User: How does an antibody grip a site where many basic side chains mix with a few acids and patches of hydrophobic surface, much of it on loops? The target is riboflavin kinase from Devosia riboflavina, and the binder is an antibody Fv.

Target: MGIRLSGCVIHGDKRGRKLGFPTANLSIAPGVELPPDGVYSCIVWLPGQTTHHGATASVGNNPTFDDVKERRVEIYIHDFDGTLYGHELNICLLTRLRDMRRFSGLDDLTGQTERDVAQSRAMLAHHALTGLLP

Starting Fv: VH: QVQLVESGGGVVQPGRSLRLSCTASGFTFSDYGMHWVRQAPAKGLEWVAFISWYGDDKWYADSVKGRFTFSRDNSQDTLYLQLNSLRPEDTAVYYCARGGIYWSDGSFDSWGQGTMVTVSS VL: AIRMTQSPSSFSASTGDRVTITCRASQDISKYVAWYQQKSGKAPKFLIYYASTLQSGVPSRFSGSGSGTDFTLTINSLQSEDFATYYCQQYNTNPITFGQGTRVEIT

The predicted pose of the binder on its target:
């Protein structure tokens, strides 16, 4: 059932919040094998909790600096608007929704994000995920 | 129609400075990360610098770090590259290039015509 | 920095030929490869991104493939206007780096 990952929430570029989809950026340990790049439906456990939230995640390239090489995992937690900086999150990537793509403008990005979230919610509604633990 | 037009190139002696400009039109400039890429005569392409869509993140190639400064003015749809302490190896055509909406999209879908910088005594 | 090694450095081909240019990355870069065409005295022209996605307006005779470290650009039926130098570029990891170029000459 999906791919389990964990990582510490770090600061992002703030574009998601400006578009109404605030995201958590996860720092994934070097050497961890990630699934193919793309957008995924997923579930996430908040710190100290055994119940999960639905989420939409992207796995993509990591244009970070110099001496640190990380794959970027960016997560929008559905129906959650809190701050998690510095906290460890556990997630499970479930269904790959689409490949990564280039956007022609902010409206294009926003529209695609809305569709991704809608698909993620629909996929999660069809799964028996009750009682799943971190 | 996306247009990028560089200016400010010229011939200068080593140790001098130049300021390059790139004006943009035909797209929402403030939505895009922007880059400078250079090409020495009869040589390949070399990435020089990146600036994020609001100008808050900048990255430089090691060969220019500390000498070149990238900035943008989103109210005038203009990029600036300050070239200080120029060396003969900085001789190149300098292109501005449009990156992606996300900073992680470092492919260049539009390029200017380039402006020539020649550094020689 | 990630080295991008193109081969061949140059070659001659005839109109109608299938041309293949390869690009090898010094480490895994997933599919974050773009390809550019540059004619003498002109700026590079965007052809392909994400290893295989053709930019709008680029003729369908161009295609790209690969993942990980090995990538190819293919021109399925070479036309006279395809005489140019071709560059691969990785954008997986900063600093962004280009291959050294492949010059395609038409006989």

Advisor: It has to replace the water around the polar groups it covers while fitting the shape of the nonpolar ones. All structures and binding effects here are computed rather than measured, so they may be mistaken. Binder residues carry VH or VL, numbered sequentially along each chain, and all others are the target's. The parent sequence is the best design so far.

User: Is the binder predicted to bind better or worse after VL S30K + VL N92Y?

Advisor: Neither, it should be similar, and the parent sequence stays. In CDR-L1, VL K30 turns serine's hydrogen bond to target D37 into a salt bridge. In CDR-L3, VL N92 only grazes the target, whereas tyrosine hydrogen bonds to N61 and rests against K69. Elsewhere some packing is gained, but the backbone hydrogen bonds from VH D31 to R15 and VH S104 to N61 disappear, so gains and losses may cancel.

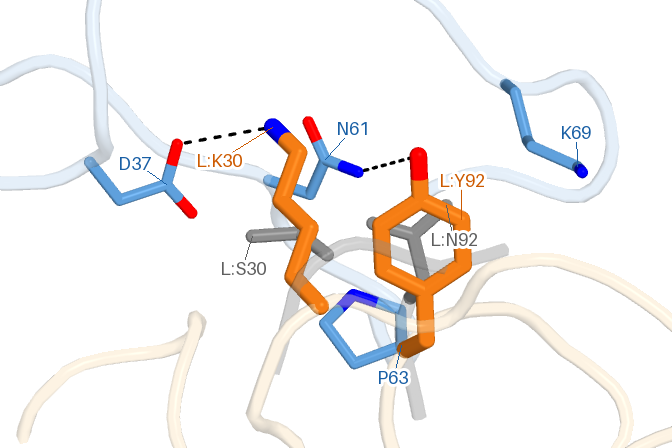
VL S30K + VL N92Y, with old side chains gray, new ones orange, and target D37, N61, P63 and K69 blue. The close-ups each come from a single predicted structure, whose polar contacts are dashed; the text follows the consensus of the predictions, so the two can differ.

User: If we make VH W53V + VL N92S, do we lose predicted affinity?

Advisor: No, modelled affinity is about the same, and neither swap is carried forward. VH W53 in CDR-H2 lies against target R15, which the smaller valine hardly reaches. VL S92 is as marginal a contact as the asparagine. The pose shifts and the same two backbone hydrogen bonds go, yet the tryptophan seems dispensable in this pairing.

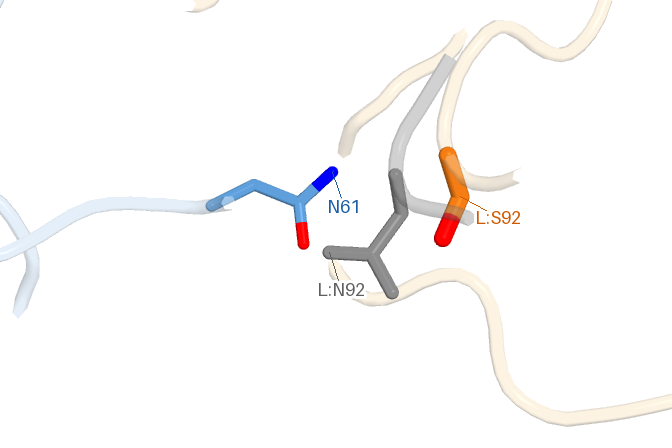
VL N92S beside target N61.

User: I'd like your opinion on whether VH I101Y pushes the expected affinity up or down.

Advisor: Down, and far down in the prediction, so isoleucine stays. In CDR-H3, VH I101 nestles against target R15, F103 and G105, and its backbone hydrogen bonds to R15. The tyrosine variant has no reliable pose. A large aromatic ring may not fit there, though no new contacts are available to confirm that.

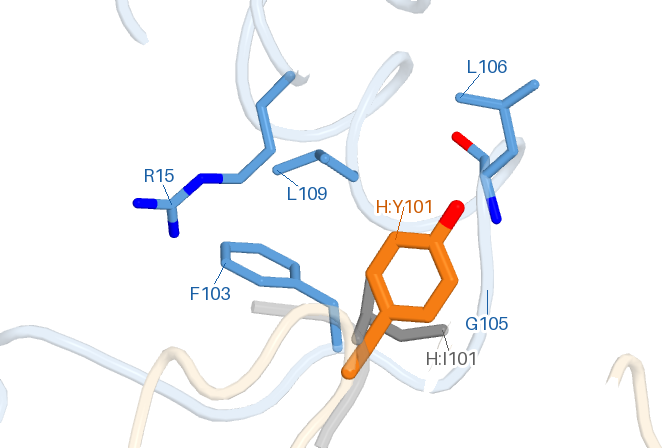
VH I101Y with target R15, F103, G105, L106 and L109.

User: Does VL N92D + VL N94W strengthen or weaken the modelled complex?

Advisor: It strengthens it in the prediction, and this CDR-L3 pair enters the parent sequence. VL D92 turns a glancing contact into a salt bridge with target K69. VL W94 still lies against P63 but gives up asparagine's hydrogen bond to its backbone. Meanwhile VH W53 and VH Y54 gain contact with K14, and VL S30 loses its bond to D37. Pairing an acid with lysine and an aromatic ring with proline are both plausible benefits, but this trial cannot separate them.

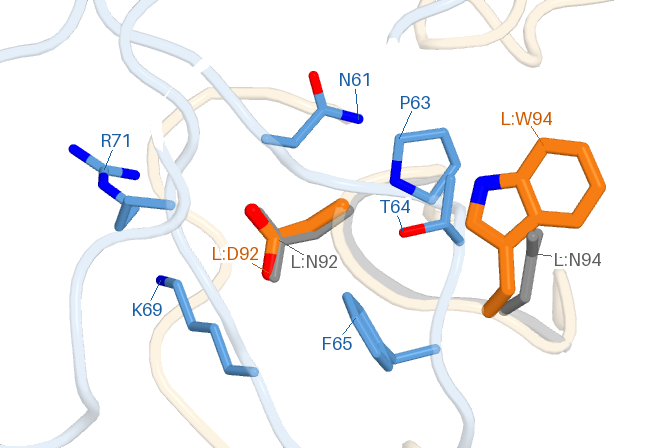
VL N92D + VL N94W with target N61, P63, T64, F65, K69 and R71.

User: Is the VH I101P variant predicted to bind worse than the parent sequence?

Advisor: Yes, it is predicted to be much worse and is dropped. In the parent sequence, VH I101 touches target F103 and G105 and keeps its backbone bond to R15. With proline, the binder cannot be placed with confidence. Proline restricts the backbone and removes its amide hydrogen, which may distort CDR-H3.

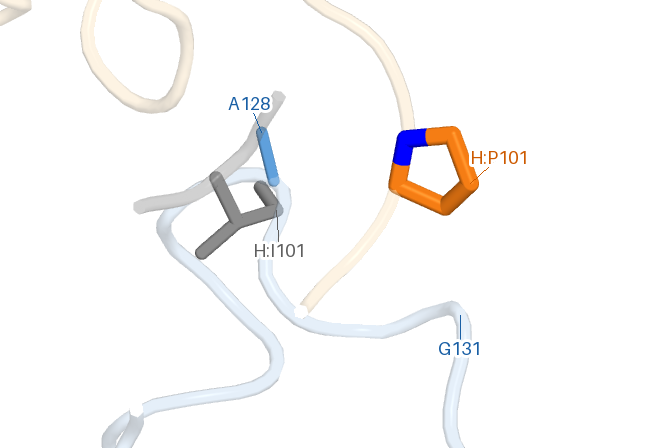
VH I101P, with the old binder laid onto the new pose and target A128 and G131 drawn.

User: Would modelled binding be better or worse after VH S104V?

Advisor: Worse, apparently by a wide margin, so serine stays. This CDR-H3 residue sits against target P63 and hydrogen bonds through its backbone to N61. Valine yields no trustworthy pose. Its branched, nonpolar side chain may crowd a spot where the loop approaches the target closely.

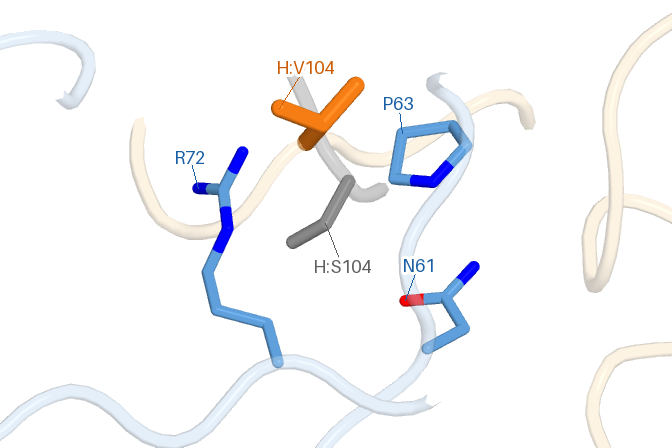
VH S104V with target N61, P63 and R72.

User: If we make VH G106Y, do we lose affinity in the prediction?

Advisor: No, we gain predicted affinity, and the swap joins the parent sequence. This CDR-H3 glycine has no consistent target contact, while tyrosine settles against target P63, probably covering more of the proline ring. Elsewhere VH D56 gains a salt bridge to K14, and VH Y102 exchanges contacts with D13 and R15 for hydrogen bonds to S58 and E74. Part of the benefit may therefore be indirect.

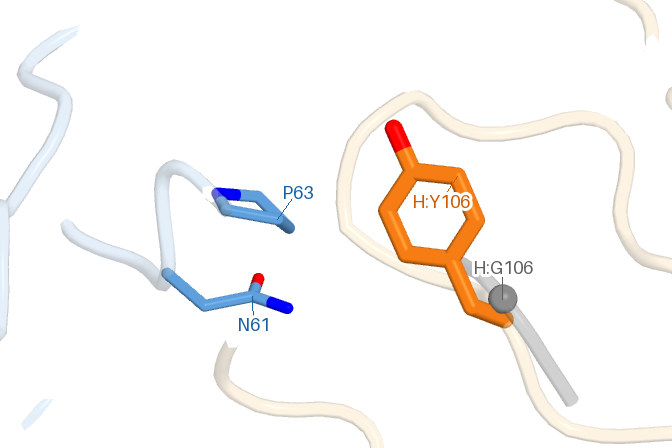
VH G106Y with target N61 and P63.

User: In your view, does VL S30T push the computed affinity up or down?

Advisor: Sharply down, as computed, so the swap is discarded. VL S30 now hydrogen bonds to target K69, and the threonine variant has no dependable pose. Threonine keeps the hydroxyl, so the contacts do not explain so large a fall. Branching near the backbone might matter. Size alone is a doubtful reason, since lysine is tolerated here in the first trial, albeit with different neighbours.

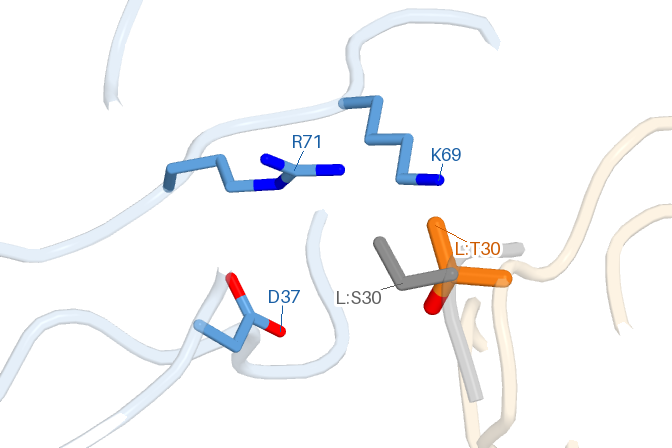
VL S30T with target D37, K69 and R71.

User: Is VL K31N expected to strengthen or weaken the complex?

Advisor: It is expected to do neither, and the parent sequence is unchanged. VL K31 in CDR-L1 only brushes target D99, and asparagine makes no lasting contact. Contacts elsewhere come and go, but this position appears to contribute little.

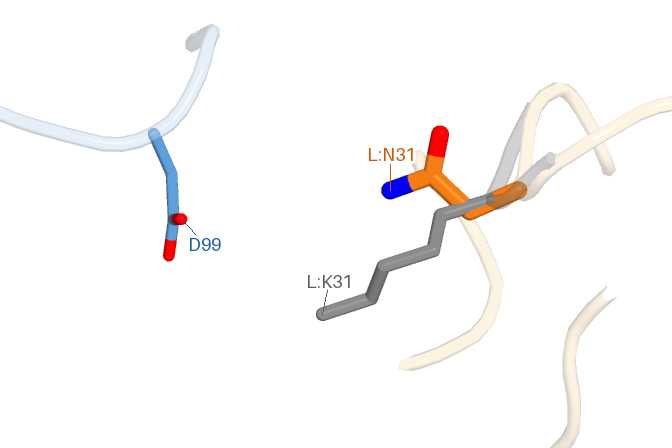
VL K31N near target D99.

User: Is the VH D105W variant a worse binder than the parent sequence in the model?

Advisor: Yes, far worse as modelled, so aspartate stays. VH D105 in CDR-H3 forms a salt bridge with target R102, an arginine also held by VH D109. Tryptophan leaves the pose uncertain. It removes the charge and adds considerable bulk, and either could be responsible.

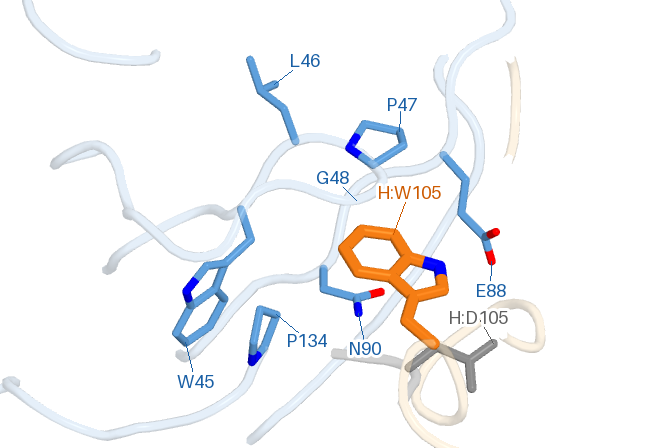
VH D105W, with the old binder laid onto the new pose and target W45, L46, P47, E88 and N90 among the residues drawn.

User: Should we expect better or worse binding after VL Y91L?

Advisor: Much worse, according to the prediction, and tyrosine is kept. Both residues make the same backbone hydrogen bond from CDR-L3 to target N61, so the direct contact does not explain it. However, VH D56 loses its salt bridge to K14, VH S104 loses its bond to N61, and VH W59 moves from F65 to P63 and T64. The tyrosine may support the arrangement of the surrounding loops.

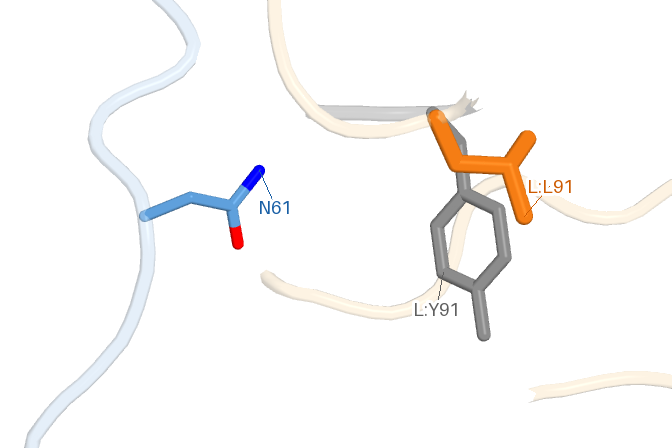
VL Y91L beside target N61.

User: If we make VH Y54D, does predicted affinity fall?

Advisor: No, it is predicted to rise, and this variant becomes the parent sequence. In CDR-H2, VH Y54 leans against target K14, whereas aspartate forms a salt bridge with it. With VH D56 also engaging that lysine, charge pairing seems to suit the spot better than aromatic contact.

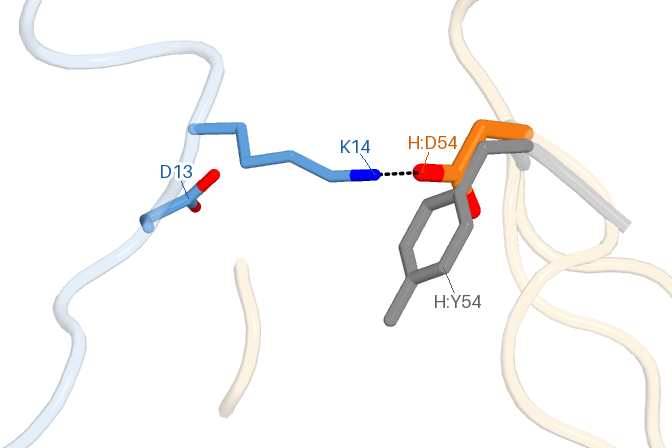
VH Y54D with target D13 and K14.

User: What is your opinion of VH D105Q + VL D28M: modelled affinity up or down?

Advisor: Down, with a large predicted loss, and neither swap is kept. In the parent sequence, VH D105 pairs with target R102, and VL D28 in CDR-L1 touches K69. The variant has no convincing pose. Each swap removes an acid beside a basic residue. The earlier tryptophan result makes VH D105 a suspect, but the two effects are not isolated.

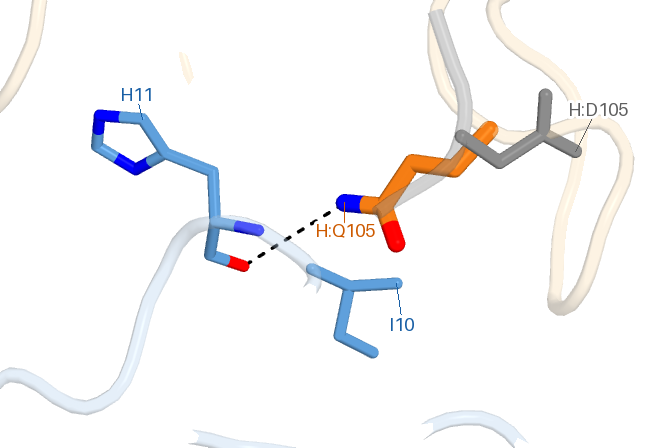
VH D105Q, with the old binder laid onto the new pose and target I10 and H11 drawn.

User: Does VH I101T strengthen or weaken the predicted complex?

Advisor: It does neither in the prediction, so the parent sequence stands. Threonine keeps the backbone bond to target R15 and the contact with G105, and also reaches L106. Like isoleucine, it branches at the beta carbon. Set beside tyrosine and proline, this suggests that shape and backbone geometry matter more here than hydrophobicity.

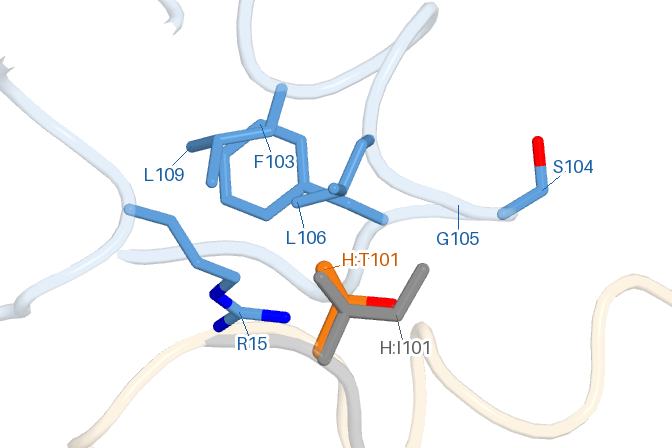
VH I101T with target R15, F103, S104, G105, L106 and L109.

User: Which design is best overall?

Advisor: The one carrying VH Y54D + VH G106Y + VL N92D + VL N94W. It is predicted to bind far better than the start, and its interface is modelled with confidence.

Final Fv: VH: QVQLVESGGGVVQPGRSLRLSCTASGFTFSDYGMHWVRQAPAKGLEWVAFISWDGDDKWYADSVKGRFTFSRDNSQDTLYLQLNSLRPEDTAVYYCARGGIYWSDYSFDSWGQGTMVTVSS VL: AIRMTQSPSSFSASTGDRVTITCRASQDISKYVAWYQQKSGKAPKFLIYYASTLQSGVPSRFSGSGSGTDFTLTINSLQSEDFATYYCQQYDTWPITFGQGTRVEIT

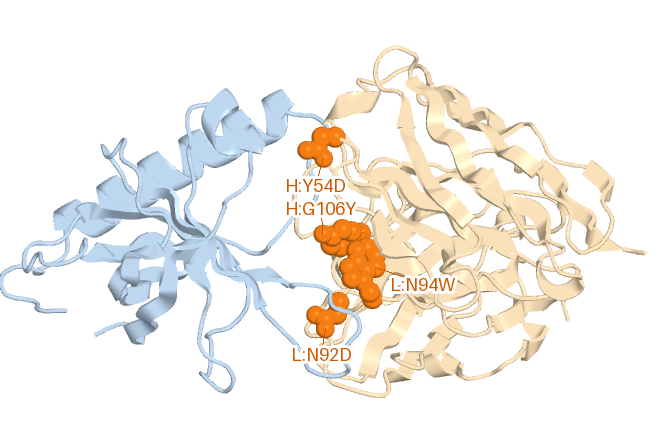
The whole final complex, with the target pale blue, the binder pale orange and the side chains that differ from the start as orange spheres.

User: What does this target want from a binder?

Advisor: The predictions favor acids facing its basic residues: VH D54 and VH D56 at K14, VH D105 and VH D109 at R102, and VL D92 at K69. They also favor aromatic cover for the target loop from P63 to F65, supplied by VH Y106, VH W59 and VL W94, although VL D92 and VL W94 are supported only as a pair.

CDR-H3 carries much of the modelled interface. VH Y102 and VH W103 combine ring packing with hydrogen bonds to target S58 and E74 respectively, though neither is varied. Around them, the predictions favor isoleucine or threonine at VH 101 and a small serine at VH 104, along with serine at VL 30 and tyrosine at VL 91.

They argue against tyrosine or proline at VH 101, beta-branched replacements for those two serines, leucine at VL 91, and giving up the acid at VH 105. Even where a residue meets the target mainly through its backbone, its side chain may not be free to change.